Researcher: Which surface does this nanobody cover on its target, a DUF1320 domain-containing protein from Rhodobacterales?

Target: MDYTSQQELETRYGRRLLVDLTDRSDEPTGVIDAAIVSAAITSAQALVDGFLANHYALPLAEVPDLVAKVTRALVIYELHIYDAPEKIAAEEKKARETLKGIGEGKIRLPIAGVEPAEKPENDVRFTKRERPMSADSMKSYI

Starting binder: QVQLVESGGGLVQAGGSLRLSCAASGSISKINLVGWYRQAPGKQRELVAAIYRSGSTNYADSVKGRFTLSRDNAKNTVYLQMNSLKPEDTAVYYCNVVGSDEYWGQGTQVTVSS

The two are predicted to dock like this:
């Protein structure tokens, strides 16, 4: 189940913007490139699912409005392969803050969920410690 | 601060194979997703492959049947096996880990020559 669609993105941001962001060839077509939009939706949904999985069984039984809103904000930001407008960047930052709140259990979705896991089992563990800290080790995208 | 380190990138001829690895510099708890993203100049960052705590996988349509995620729990390492490489697979590949927080590597360059 997709958390958003090209149509929802068009409604929120306008068809003209989506054409401008996705029609990237040397010979402009004047239409939205559906493959580019689909790839951005897939990319954003993987990230969203990573945060949801702390508290909710996936796939979701239904998509809450908040999840769709956050997903759209991530998608439109990702489609700006050059500089994004300040408002778009700010909405993406708020979307990531919302996702962190969901993952921490501070924001609850109005869907059938499970109790937060006390200590979830992980299939992948990174327990090796080689160089634990540096000043420039990770840049925040938030 | 935990760092993710990608390895295994490089130059390869079209039709060739590479295997990317992702390791963390420290402990990360509550891992829900390990994923690989890529970004080429003038293109958006896109999901390549992800594996969730449930064991479910997600592959981009452009790589299905050519790329395979795997893990070696004994080595605490996640791999991306890339076969039948094409010039359009040329990009910087990033490892991503999501749990309570989000971690990204600095990327490894993959270049596929025709």
């Amino acid at each position: 189940m997709d958390y958003t669609s090209q149509q929802e993105l068009e409604t929120r941001y306008g068809r003209r913007l989506l054409v401008d962001l996705t029609d990237r060839s040397d010979e402009p077509t004047g239409v939205i490139d559906a493959a580019i939009v689909s790839a951005a939706i897939t990319s954003a949904q993987a990230l969203v699912d990573g945060f949801l999985a702390n508290h909710y069984a996936l796939p979701l039984a239904e998509v809450p409005d908040l999840v769709a809103k956050v997903t759209r904000a991530l998608v439109i930001y990702e489609l700006h392969i050059y500089d994004a407008p300040e408002k778009i960047a700010a909405e993406e930052k708020k979307a990531r803050e919302t996702l962190k709140g969901i993952g921490e259990g501070k924001i609850r979705l109005p869907i059938a969920g499970v109790e937060p896991a006390e200590k979830p089992e992980n299939d992948v563990r990174f327990t090796k410690r080689e160089r634990p800290m540096s000043a420039d080790s990770m840049k925040s995208y938030i | 601060q935990v760092q993710l380190v990608e390895s295994g990138g490089g130059l390869v001829q079209a039709g060739g194979s590479l295997r990317l690895s992702c390791a963390a510099s420290g402990s990360i708890s509550k891992i829900n997703l390990v994923g690989w993203y890529r970004q080429a100049p003038g293109k958006q960052r896109e999901l390549v492959a992800a594996i969730y705590r449930s064991g479910s996988t997600n592959y981009a349509d452009s790589v299905k049947g050519r790329f395979t995620l795997s893990r070696d729990n004994a080595k605490n390492t996640v791999y991306l096996q890339m076969n039948s490489l094409k010039p359009e697979d040329t990009a910087v590949y990033y490892c991503n880990v999501v749990g309570s927080d989000e971690y990204w590597g600095q990327g490894t360059q993959v270049t596929v020559s025709s």

Modeller: It covers a largely helical face around the target's S43, L47 and F51, flanked by R96 and K100, and reaches V124 and F126 toward the tail. Numbering is sequential, without an antibody scheme. Every structure and binding effect here is computed, not measured. Each mutant is compared with the incumbent, the best design so far, and only improvements carry forward.

Researcher: Does I31R, in CDR1, bind less well than the starting design?

Modeller: Yes, less well, as predicted. The isoleucine rests against the target's V124 and F126, while the mutant has no reliable pose. A charge probably suits those greasy neighbours poorly.

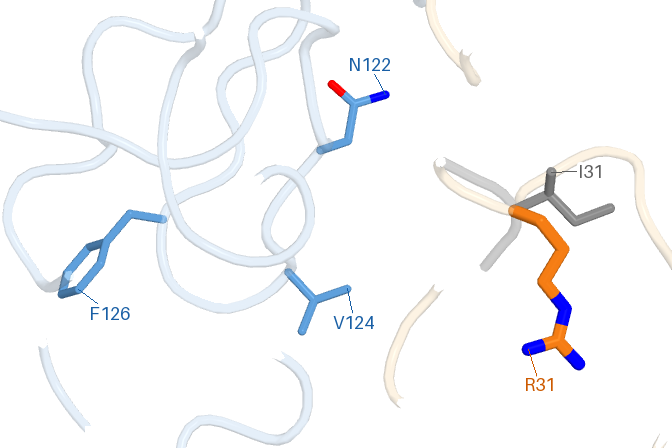
I31R near the target's N122, V124 and F126, with the old side chain gray, the new one orange and target residues blue. In every panel, a dashed line is a polar contact in that particular model; some don't hold up in repeat predictions, and the text doesn't count them.

Researcher: What is the predicted effect of Y103M in CDR3?

Modeller: Negative. The tyrosine has no lasting contact with the target, yet the mutant cannot be placed with confidence. The contacts don't explain it.

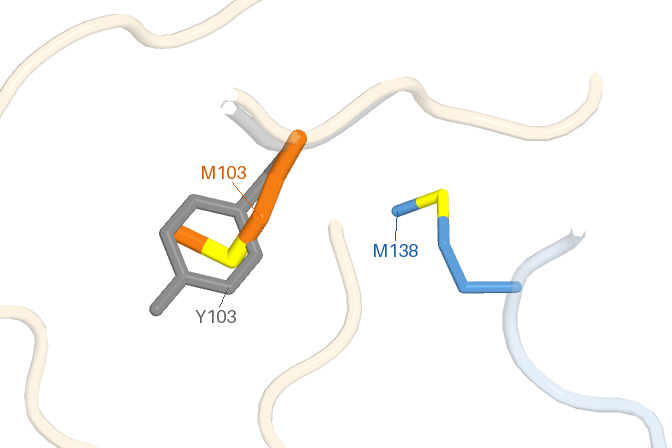
Y103M laid onto the earlier pose, with the target's M138.

Researcher: Is S56N in CDR2 enhancing, neutral or detrimental?

Modeller: Neutral, by prediction. Neither small polar residue engages the target steadily. The binder's S27 gains a hydrogen bond to the target's K128 backbone, without evident benefit.

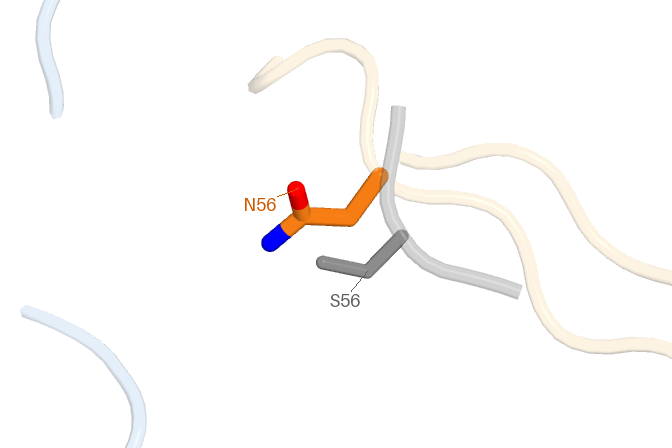
S56N, with no target residue close enough to draw.

Researcher: Does E102D, in CDR3, bind more tightly?

Modeller: No, predicted binding is far weaker. The glutamate lies against the target's L47 and F51 and forms a salt bridge with its R96. The mutant has no dependable pose. Aspartate keeps the charge but is one carbon shorter, so it may lack the reach.

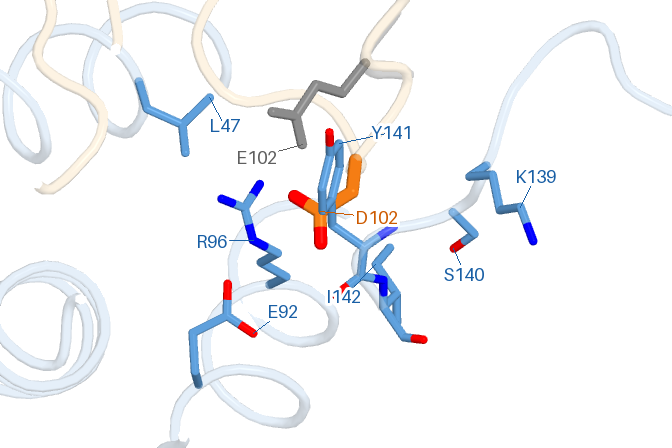
E102D laid onto the earlier pose, with target residues including L47, E92 and R96.

Researcher: Is binding preserved, improved or reduced following E102W?

Modeller: Greatly improved, in the prediction, making this the incumbent. Tryptophan gives up the salt bridge but spreads across the target's L47, F51, L74, E92 and R96, suggesting that this patch favors a broad hydrophobic ring. The pose shifts, the binder's D101 pairs with the target's R96, and the binder's Y37 and W104 settle against the target's L47.

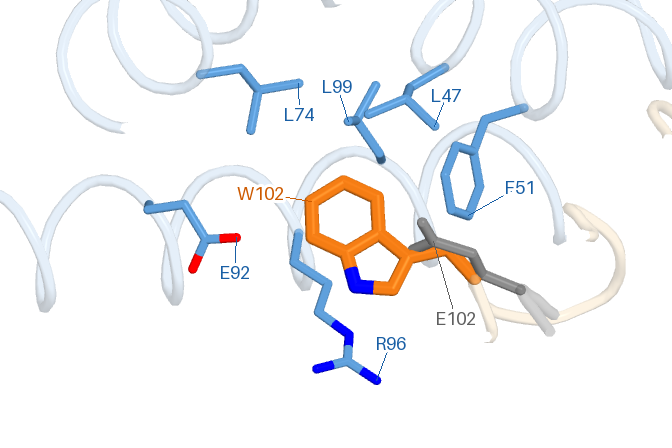
E102W among the target's L47, F51, L74, E92, R96 and L99.

Researcher: Briefly, R53K in CDR2 and binding?

Modeller: No real effect is predicted. In the incumbent's pose, the arginine no longer holds the target steadily. Lysine keeps the charge and, after a shift in pose, only grazes the target's N54. Arginine stays.

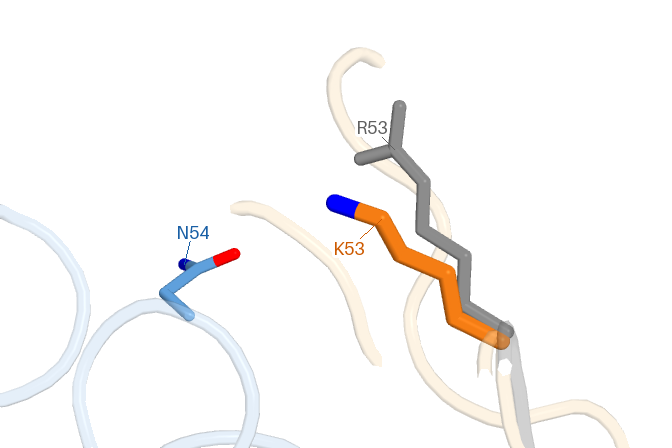
R53K beside the target's N54.

Researcher: Does D101V, in CDR3, bind less well than the incumbent?

Modeller: Yes, far less well in the model. The aspartate forms salt bridges with the target's R96 and K100, and the mutant finds no convincing pose. Valine cannot pair with those positive charges, which likely accounts for the loss.

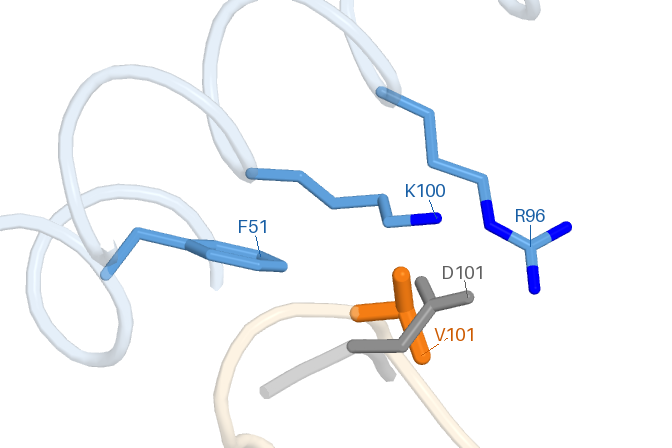
D101V laid onto the earlier pose, with the target's F51, R96 and K100.

Researcher: What is the effect of Y52F in CDR2?

Modeller: Strongly negative, as computed. The tyrosine leans on the target's D49, while the mutant's placement is uncertain. Only the hydroxyl is removed, so it presumably matters, though that packing contact doesn't show why.

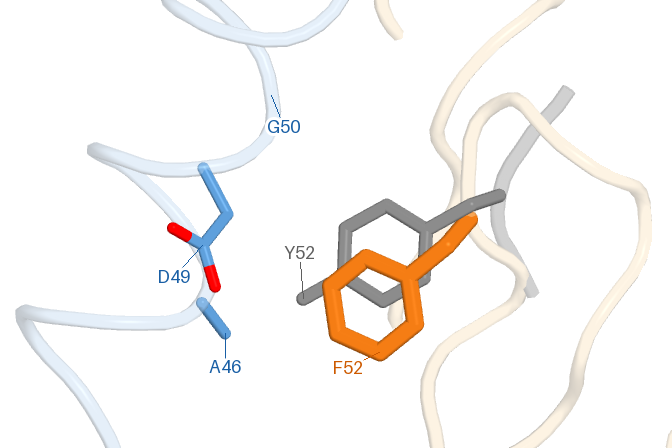
Y52F laid onto the earlier pose, with the target's A46, D49 and G50.

Researcher: How would you classify G99L in CDR3?

Modeller: Enhancing, by prediction, so it joins E102W in the incumbent. The glycine just brushes the target's F51, and leucine makes no persistent contact, but the pose shifts. The binder's Y52 now meets the target's G50, its R53 hydrogen-bonds to the target's N54, and its W102 gains a backbone hydrogen bond with the target's R96. The binder's N32 lets go of the target's G50 and A53. Replacing flexible glycine may help indirectly by reshaping the loop.

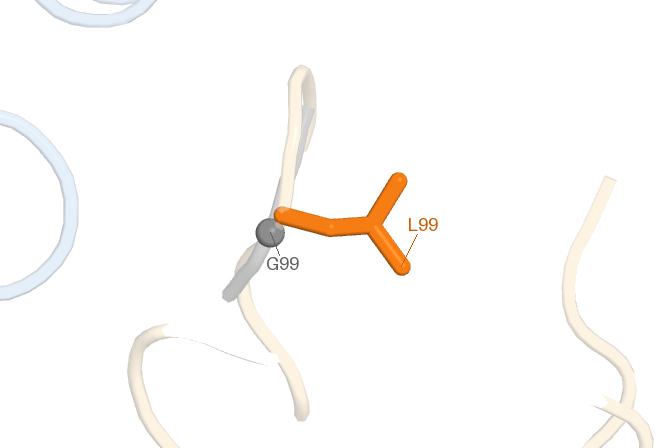
G99L, with no target residue close enough to draw.

Researcher: Does D101M bind more tightly than the incumbent?

Modeller: No, it is expected to be far weaker. Here the aspartate pairs with the target's R96 and rests on its K100, and the mutant has no trustworthy pose. Methionine is longer and more flexible than valine but likewise uncharged, which points to a need for the negative charge.

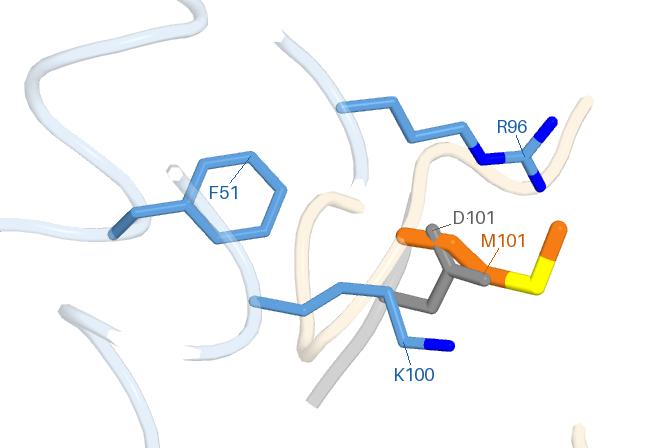
D101M laid onto the earlier pose, with the target's F51, R96 and K100.

Researcher: Does I31F preserve, improve or reduce binding?

Modeller: It improves predicted binding and is kept alongside G99L/E102W. The isoleucine has by now lost its hold on the target, and phenylalanine makes no regular contact either. Elsewhere, the binder's framework R45 gains a salt bridge with the target's E78. The contacts don't reveal how the swap brings that about.

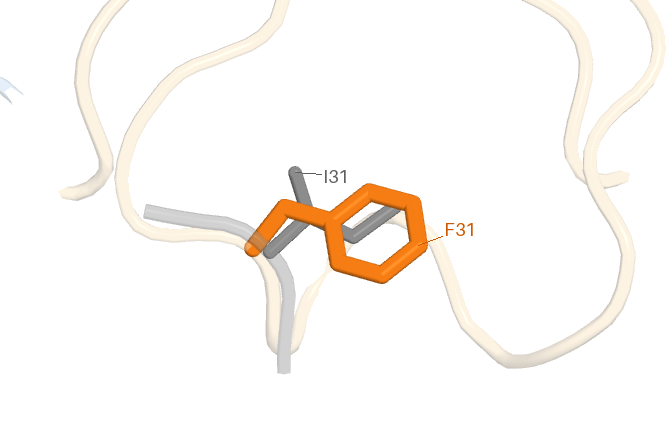
I31F, with no target residue close enough to draw.

Researcher: And Y52W, briefly?

Modeller: It severely impairs predicted binding. The tyrosine now hydrogen-bonds to the target's A46 backbone and lies over its D49 and G50, whereas the mutant cannot be positioned reliably. Tryptophan is bulkier and, like phenylalanine, lacks the hydroxyl, so an aromatic ring alone seems insufficient.

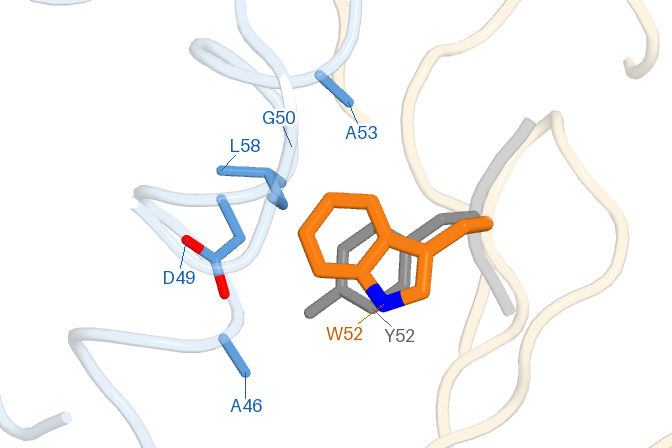
Y52W laid onto the earlier pose, with target residues including A46, D49 and G50.

Researcher: Does V98W, in CDR3, bind less well?

Modeller: Yes, the prediction is far worse. Valine sits against the target's G50 and F51. The mutant adopts a different pose, with tryptophan on the target's I81. The original spot probably has no room for so large a ring.

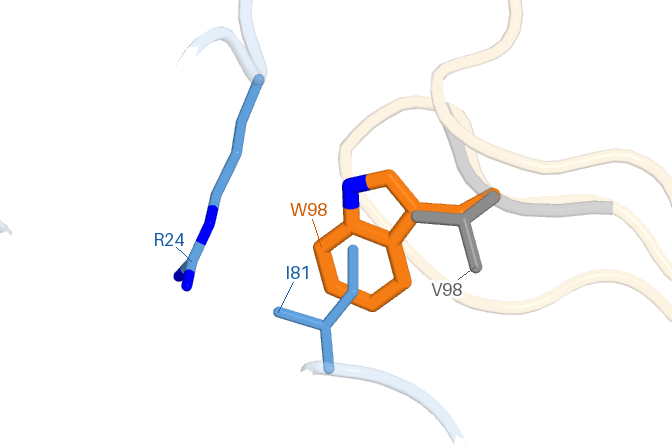
V98W with the old binder laid onto the new pose, showing the target's R24 and I81.

Researcher: The predicted effect of W102Q?

Modeller: Negative, and strongly so. Glutamine still touches the target's L47 and F51 but loses its L74, E92 and R96. As the pose shifts, the binder's N32 meets the target's N54, but the binder's R53 loses its hydrogen bond there, and its D101 loses the salt bridge. Like glutamate and aspartate, glutamine appears too small and polar to fill this patch.

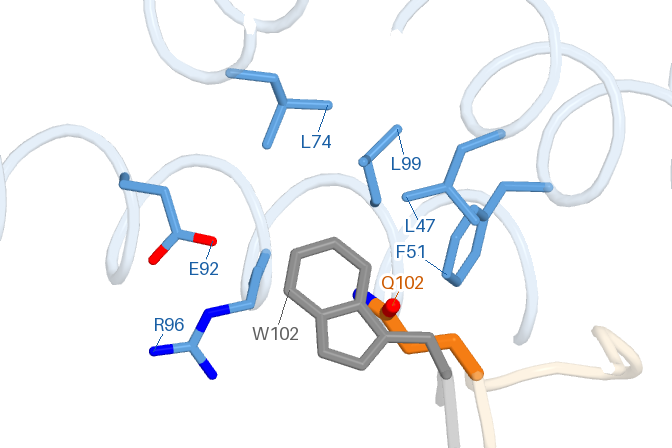
W102Q among the target's L47, F51, L74, E92, R96 and L99.

Researcher: Is N96Y, at the base of CDR3, enhancing, neutral or detrimental?

Modeller: Detrimental, according to the model. The asparagine only skims the target's L47, while tyrosine presses against it. Closer contact brings no benefit, perhaps because the ring crowds the interface.

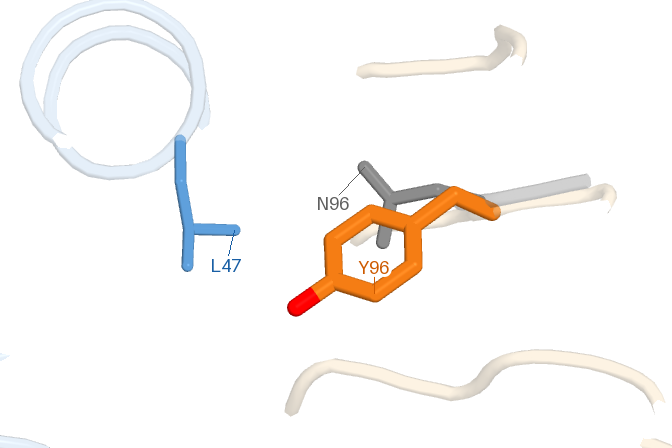
N96Y beside the target's L47.

Researcher: Which design comes out best?

Modeller: I31F/G99L/E102W, which has a confidently modelled interface and is predicted to bind far better than the start.

Final binder: QVQLVESGGGLVQAGGSLRLSCAASGSISKFNLVGWYRQAPGKQRELVAAIYRSGSTNYADSVKGRFTLSRDNAKNTVYLQMNSLKPEDTAVYYCNVVLSDWYWGQGTQVTVSS

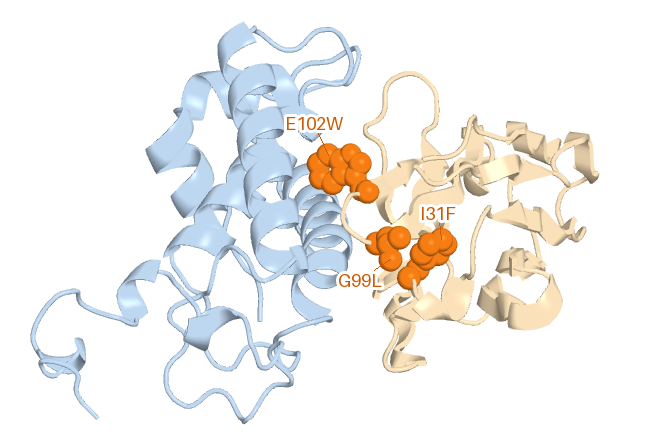
The final complex, with the target pale blue, the binder pale orange and the side chains changed from the start as orange spheres.

Researcher: So what does this target want from a binder?

Modeller: The predictions favor a large aromatic at binder position 102, covering the target's L47, F51 and L74, beside an acidic residue at 101 facing the target's R96 and K100. They favor tyrosine at 52, along the target's A46, D49 and G50, and compact valine at 98. Leucine at 99 and phenylalanine at 31 seem to help indirectly. The binder's framework Y37, Q44, R45 and L47 also carry the interface, though no swap tests them.

The predictions argue against smaller polar residues at binder position 102, uncharged ones at 101, other aromatics at 52, bulky rings at 96 or 98, and methionine at 103. Arginine at 31 is also disfavored, at least in the starting design.